The starting design was an antibody Fv directed at a PPOX class probable F420-dependent enzyme from Streptosporangiales.

Target sequence: MGKLNEDAKELLRRPIHGWATTVRSDGSLHNTVVWVDVDGDDVVFNTALGRVKDRNLRADPRVSVSVLDPENAFHLVSVSGTAKLEEEGADEVIDRLAKKYLGVDTYPYRQPGEERVTVRVTPEQVVYSPGR

Starting design: VH: EVQLVESGGGLVKPGGSLRLSCAASGFTFDYGFSHWVRQTPEKRLEWVATINNLLGETYFPDSVKGRFTISRDNAKNSLYLQMNSLRAEDTAVYYCARSDNGSFDIDEVGMDVWGQGTTVTVSS VL: DIVMTQTPLSLSVTPGQPASISCKSSQRSKYSDDDSYLNWYLQKPGQSPQLLIYYVSYRYSGVPDRFSGSGSGTDFTLKISRVEAEDVGVYYCMQVLDGTLTFGGGTKVEIK

The predicted pose of the binder on its target:
Amino acid sequence: MGKLNEDAKELLRRPIHGWATTVRSDGSLHNTVVWVDVDGDDVVFNTALGRVKDRNLRADPRVSVSVLDPENAFHLVSVSGTAKLEEEGADEVIDRLAKKYLGVDTYPYRQPGEERVTVRVTPEQVVYSPGR
Amino acid sequence: EVQLVESGGGLVKPGGSLRLSCAASGFTFDYGFSHWVRQTPEKRLEWVATINNLLGETYFPDSVKGRFTISRDNAKNSLYLQMNSLRAEDTAVYYCARSDNGSFDIDEVGMDVWGQGTTVTVSS
Amino acid sequence: DIVMTQTPLSLSVTPGQPASISCKSSQRSKYSDDDSYLNWYLQKPGQSPQLLIYYVSYRYSGVPDRFSGSGSGTDFTLKISRVEAEDVGVYYCMQVLDGTLTFGGGTKVEIK
Repeated sequence: MGKLNEDAKELLRRPIHGWATTVRSDGSLHNTVVWVDVDGDDVVFNTALGRVKDRNLRADPRVSVSVLDPENAFHLVSVSGTAKLEEEGADEVIDRLAKKYLGVDTYPYRQPGEERVTVRVTPEQVVYSPGR
Repeated sequence: EVQLVESGGGLVKPGGSLRLSCAASGFTFDYGFSHWVRQTPEKRLEWVATINNLLGETYFPDSVKGRFTISRDNAKNSLYLQMNSLRAEDTAVYYCARSDNGSFDIDEVGMDVWGQGTTVTVSS
Repeated sequence: DIVMTQTPLSLSVTPGQPASISCKSSQRSKYSDDDSYLNWYLQKPGQSPQLLIYYVSYRYSGVPDRFSGSGSGTDFTLKISRVEAEDVGVYYCMQVLDGTLTFGGGTKVEIK
């Protein structure tokens, strides 16, 4: 039902830190900073196996991702939807995000033995404000 | 090579102040978390301070809250611990440490690199 | 205040034999049945602490597979399947709970 329009996608493609909210096992919310991007009609971010976001989303796939333009507090996008966890290709995704946010070709914070996971969010509700 | 080197330890009287420094090499304080941890003469490890490098949020145990502050100078690639109103129980070896696993969440930290420590003695 | 209790306080182990160290927290996470973010550190004689295990059971880079971590809730365990001479030192657990980092009191491991 809710889909990202092109203006919302443009904001999400910028190297702006996003906030992802996931649901804990007791129903409470976990909210953390993430690097975000758009892939087709989906919002993507990346985490690692065993992280809080990974564990929460495996148990309850509901997720919210929001980005606020730091130059215009009324220019924002907030996406609520359902997550799919993708292990295949996740190393390439986190490297692409590192290029977007840090300008480097490879993700510099990878831990030995760590397995990356892409979180693919299918939008179900989209709030986009173009600002004033 | 990733390395942390502490300095600024010494002998100080109760009620005094001291500023510890931690020089980083092989990485920068752009992301992750930076910590100060002390080891008492009894060999207990006690967490002292944490800063979220990106957001600047700081965290302290009650035992030092209001007396210690943590900060960074990214131009010098250095972490600092300002210690005021020092007490005898603050006597310890002070380590700086980092968490650099790409998490923005304080509840996911592990201290993967530690310095060699600098000794602080608070004594009359 | 959170208290992390380690047992035993010291361990004297014949080389090649297993060792087990317990860490118990006075407080569990109120948000999840999942465990708190429990780490294990080893401080070898004359050295700074080094990370062995993060998030209960994940081995840090370069840590031999004879080390394993487990546990949930408030009860956590570090096991060494075959103790070697380089494993001597003091082992500390550390819990992160609600932005508070708390170390256990330490367990000294020696070779007999």

All structures were computed rather than measured, and each change in binding reflects how a prediction rated the variant's interface. Numbering is sequential along each chain. Binder residues carry VH or VL, and the rest are the target's.

VH Y31 lay against H17, W35, L102 and Y109, hydrogen-bonding to the first two. CDR-H3 spread across H30, V33, R51, V52, Y109 and Q111. CDR-L1 met R24 and S25, while CDR-L2 reached G50, R55 and P112. Each candidate was built on the parent sequence, the best design up to that point.

## Candidate 1

VL D33N replaced a CDR-L1 aspartate that only grazed S25. Relative to the parent sequence, the swap strengthened the predicted association, and it was kept. The asparagine rested on S25 and formed backbone-mediated hydrogen bonds with R55. A neutral amide, which can donate as well as accept, probably suited this spot better than a carboxylate.

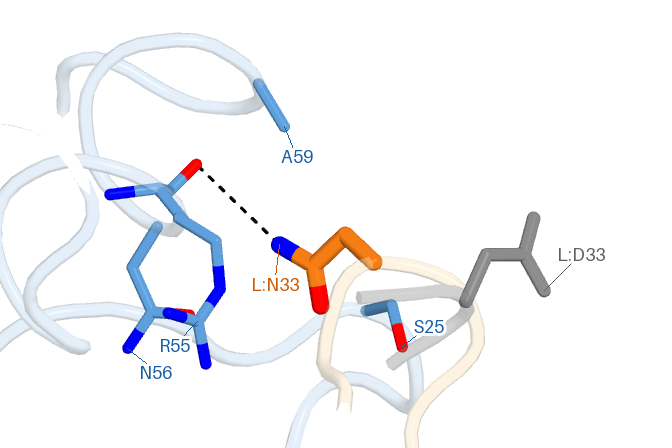
VL D33N near S25, R55 and N56, with the old binder laid onto the new pose (old side chain gray, new orange, target blue). Only one of the repeated predictions is pictured each time, with dashes for its possible hydrogen bonds; some don't hold up in repeat predictions, and the text doesn't count them.

## Candidate 2

VH Y31I, VH D105Y and VL N33H changed the ring beside H17 and W35, the aspartate bonded to H30 and the asparagine bonded to R55. With these swaps, binding was expected to be far poorer, and they were dropped. No reliable pose emerged, so the loss could not be traced to particular contacts.

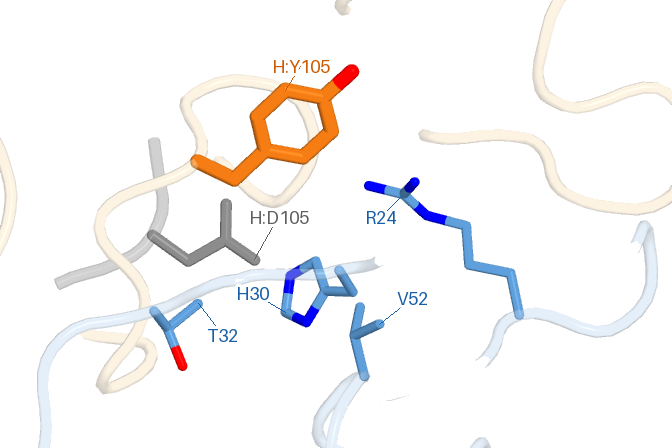
VH D105Y with R24, H30, T32 and V52.

## Candidate 3

VH D100S altered a CDR-H3 residue touching Y109 and Q111. In CDR-L2, VL Y55T removed a ring bonded to G50 and R55, and VL Y60Q one that skimmed Q111 and P112. After these swaps, the modelled complex held about as well as before, and the parent stayed. VH S100 retained the backbone bond to Q111, and VL Q60 remained peripheral. VL T55 lost contact, but VL Y37 picked up a bond to the G50 backbone, perhaps compensating.

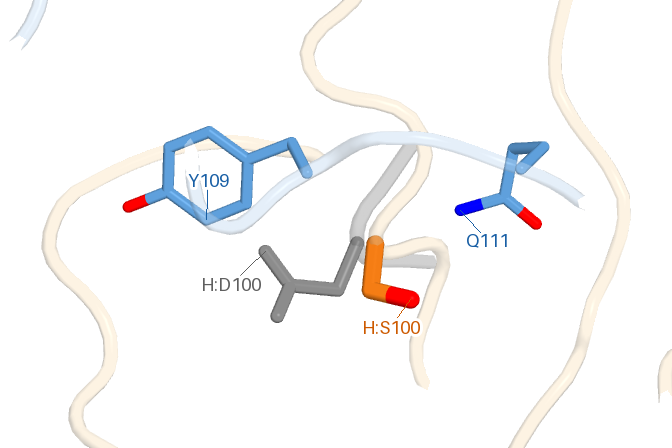
VH D100S with Y109 and Q111.

## Candidate 4

VH D107T changed a CDR-H3 aspartate with no lasting target contact. The variant was predicted to preserve affinity and was not adopted. Threonine only brushed V52, apparently too lightly to matter.

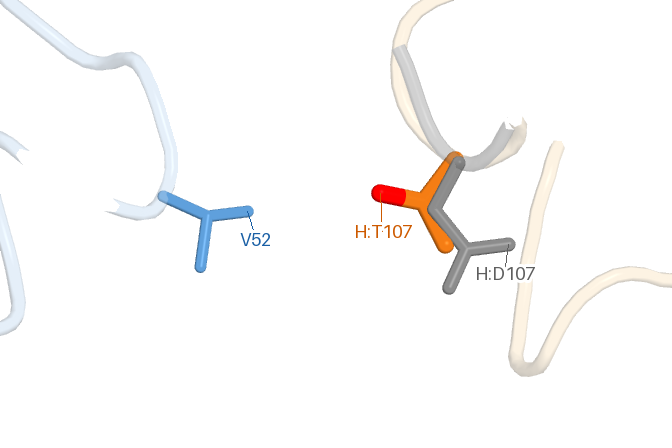
VH D107T with V52.

## Candidate 5

VL Y58R replaced a CDR-L2 tyrosine that scarcely reached L49. Compared with the parent sequence, it strengthened the computed association and was carried forward. Arginine hydrogen-bonded to the L49 backbone, probably because its long, flexible side chain could bring a donor to the carbonyl.

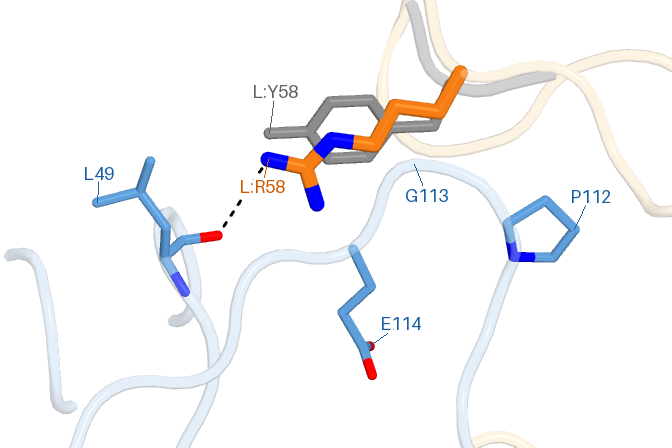
VL Y58R with L49, P112, G113 and E114.

## Candidate 6

VH Y31Q removed the CDR-H1 ring set among H17, W35, L102 and Y109. With this swap, binding was predicted to be much poorer, and the tyrosine stayed. Glutamine engaged only Y109, and VL N33 lost its bond to the R55 backbone. An amide could still hydrogen-bond but seemingly could not fill this largely aromatic patch.

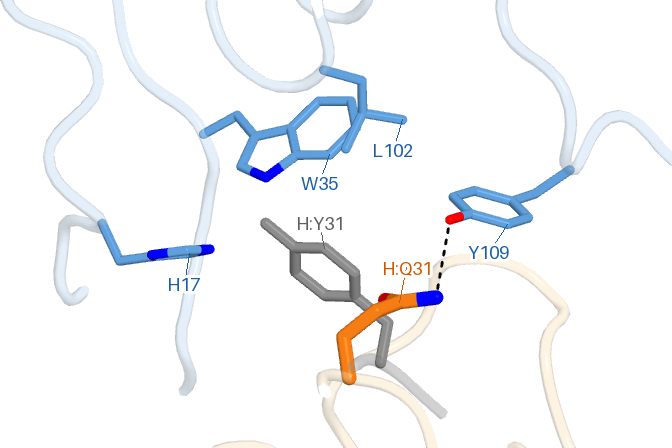
VH Y31Q with H17, W35, L102 and Y109.

## Candidate 7

VH G110F and VL L38I changed residues without stable target contacts, while VL D34E lengthened an aspartate salt-bridged to R55. The modelled complex stayed about as strong, and none was kept. VH F110 leaned on Q111, VL E34 paired with R24 instead, and VL I38 remained uninvolved. VL Y37 gained contacts with G50 and R55 as VL Y55 and VL N33 lost some, so gains and losses may have cancelled.

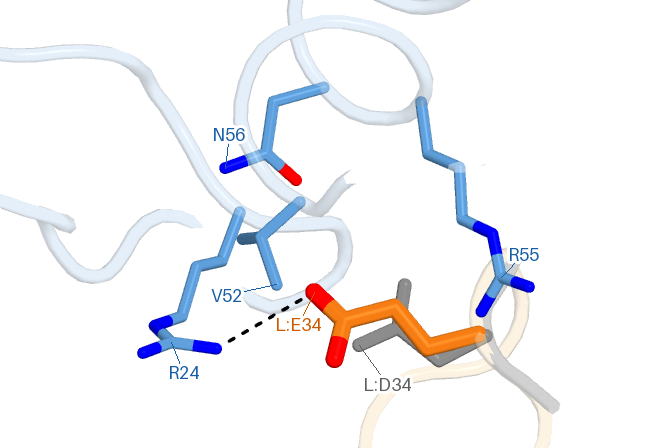
VL D34E with R24, V52, R55 and N56.

## Candidate 8

VH Y31V put a small branched side chain in place of the tyrosine bonded to H17 and W35. The variant was predicted to lower affinity sharply and was discarded. Valine touched only Y109, and the VL N33 bond to the R55 backbone vanished again. Like glutamine, it probably lacked the ring's breadth and reach.

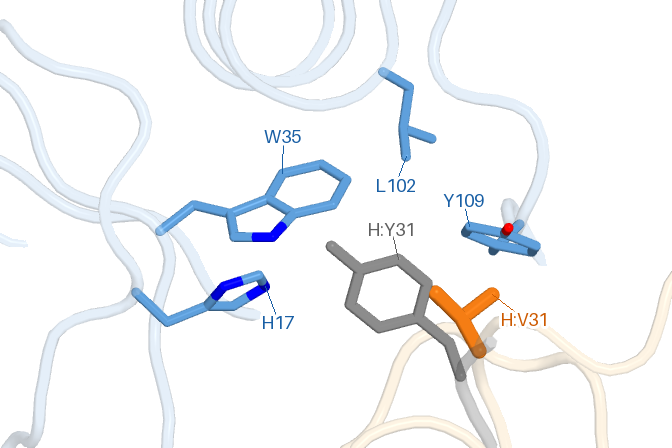
VH Y31V with H17, W35, L102 and Y109.

## Candidate 9

VL N33D turned the asparagine bonded to R55 back into aspartate. Relative to the parent sequence, this weakened the predicted association, so asparagine remained. The aspartate held no steady contact, and a new salt bridge from VL D35 to R55 evidently did not compensate. This supported the preference for the amide seen in candidate 1.

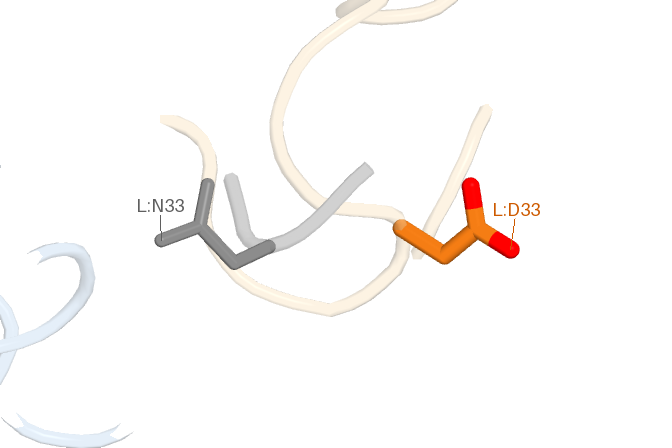
VL N33D, with the old binder laid onto the new pose and no target residue near enough to draw.

## Candidate 10

VL Y31M, VL N33Q and VL Y55P replaced the ring on R24 and D26, the amide bonded to R55 and the ring bonded to G50 and R55. With all three, binding was expected to be poorer, and they were set aside. VL M31 touched only D26, VL Q33 merely grazed S25, and VL P55 lost contact. VH F104 gained packing on V34 and W35, but VH Y31 lost its bond to W35. Lost hydrogen bonds probably contributed, though no swap could be singled out.

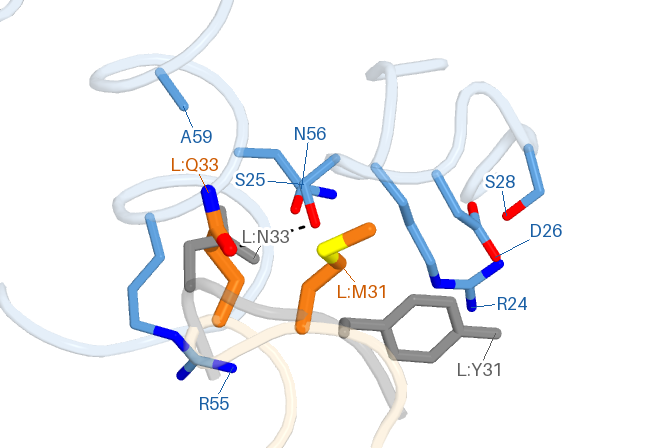
VL Y31M and VL N33Q with R24, S25, D26 and R55.

## Candidate 11

VH D100W changed the residue on Y109 and Q111, VH S103E a serine brushing R51, and VL S32H a serine whose backbone bonded to S25. Owing to these swaps, the modelled complex weakened greatly, and the parent stood. VH E103 formed salt bridges with R51 and K53, but VH W100 kept only Y109 and VL H32 disengaged. The pose shifted, shedding further contacts with Q111 and R55, which suggested that the larger side chains did not fit the original arrangement together.

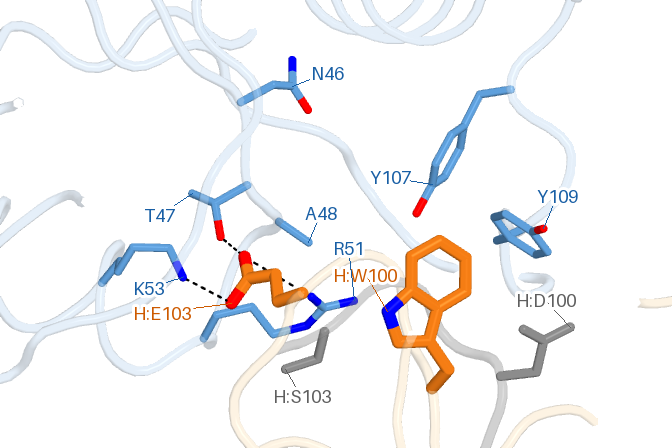
VH S103E and VH D100W with T47, R51, K53 and Y109.

## Candidate 12

VH D107T and VH G110Y changed two CDR-H3 residues lacking steady contacts, and VL D34E the aspartate paired with R55. This variant was predicted to enhance affinity and became the parent sequence. VH Y110 both lay against Q111 and hydrogen-bonded to it, VL E34 met R24 and V52, and VH T107 stayed free. CDR-L1 added bonds to R55 and N56, although some contacts elsewhere lapsed. The tyrosine hydroxyl, absent in candidate 7, was a plausible contributor, but no variant isolated it.

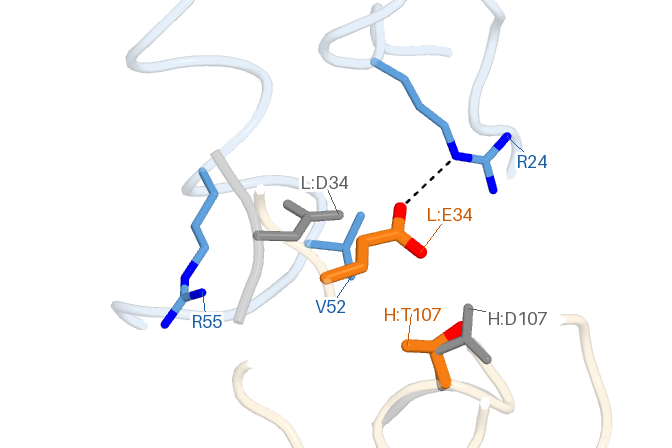
VL D34E and VH D107T with R24, V52 and R55.

## Candidate 13

VL Y54Q replaced a framework tyrosine bonded to the P112 backbone. Against the parent sequence, it greatly weakened the computed association and was rejected. Glutamine hardly reached Q111, while VL N33 lost packing on R55 and VL Y37 its bond to V52. The ring may therefore also have braced neighboring loops.

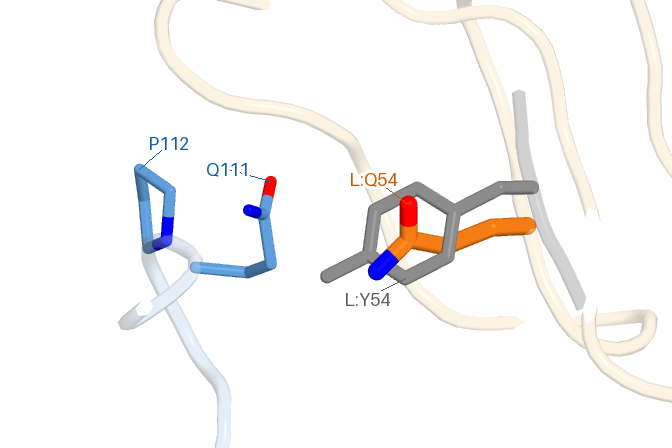
VL Y54Q with Q111 and P112.

## Candidate 14

VH D100M, VH G102I and VL S36V changed the aspartate on Y109 and Q111, a glycine skimming R51, Y107 and Y109, and a serine bonded to R55. With these swaps, predicted binding was poorer, and none was retained. The new side chains packed against Y109, W35 and R55 respectively. Some hydrogen bonds formed elsewhere, but VH N101 lost its bond to R51 and VH Y110 its bond to Q111. Added hydrophobic bulk seemingly disturbed a polar network.

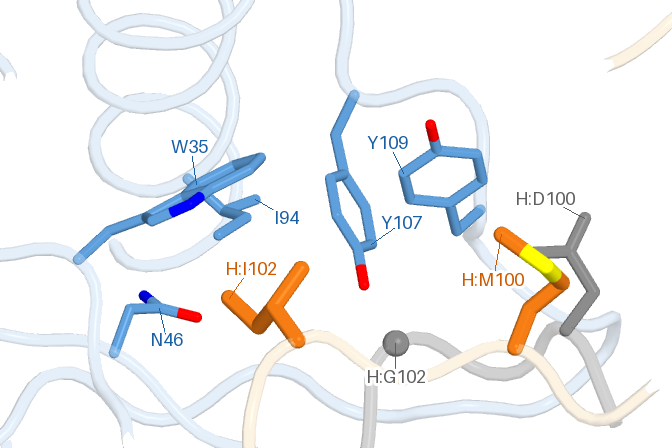
VH G102I and VH D100M with W35, Y107 and Y109.

## Candidate 15

VL Y31T shortened the CDR-L1 residue lying across R24 and D26. The variant was computed to be affinity-lowering and was dropped. Threonine only brushed R24, and VL S32 and VL N33 lost bonds to S25 and R55, suggesting that the ring had helped seat the loop.

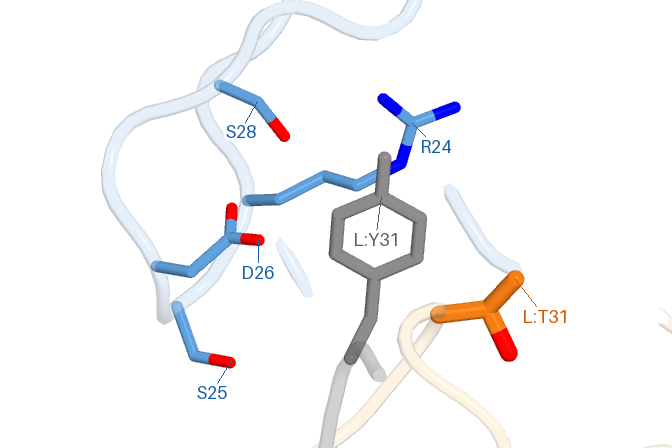
VL Y31T with R24, S25, D26 and S28.

## The final design and the target's preferences

Candidate 12 was the best overall, carrying VH D107T, VH G110Y, VL D33N, VL D34E and VL Y58R. It was predicted to bind far better than the start, with a confidently modelled interface.

Final design: VH: EVQLVESGGGLVKPGGSLRLSCAASGFTFDYGFSHWVRQTPEKRLEWVATINNLLGETYFPDSVKGRFTISRDNAKNSLYLQMNSLRAEDTAVYYCARSDNGSFDITEVYMDVWGQGTTVTVSS VL: DIVMTQTPLSLSVTPGQPASISCKSSQRSKYSNEDSYLNWYLQKPGQSPQLLIYYVSRRYSGVPDRFSGSGSGTDFTLKISRVEAEDVGVYYCMQVLDGTLTFGGGTKVEIK

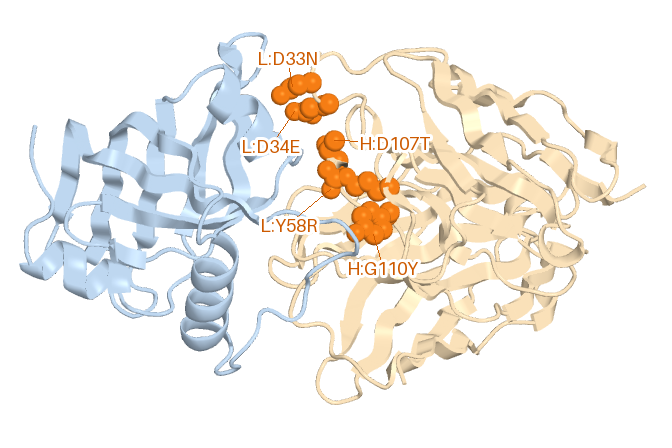
The final complex, with the target pale blue, the binder pale orange and side chains changed from the start as orange spheres.

The predictions favored tyrosines at VH 31, among H17, W35, L102 and Y109, at VL 54, beside P112, and at VL 31, over R24 and D26. They also favored asparagine at VL 33 for R55 and arginine at VL 58 for the L49 backbone. Tyrosine at VH 110 facing Q111 and glutamate at VL 34 facing R24 were supported only as part of a combination. They disfavored smaller, nonaromatic replacements for the three anchoring tyrosines, aspartate at VL 33, and the combinations that added bulk between VH 100 and VH 103, even when new salt bridges formed.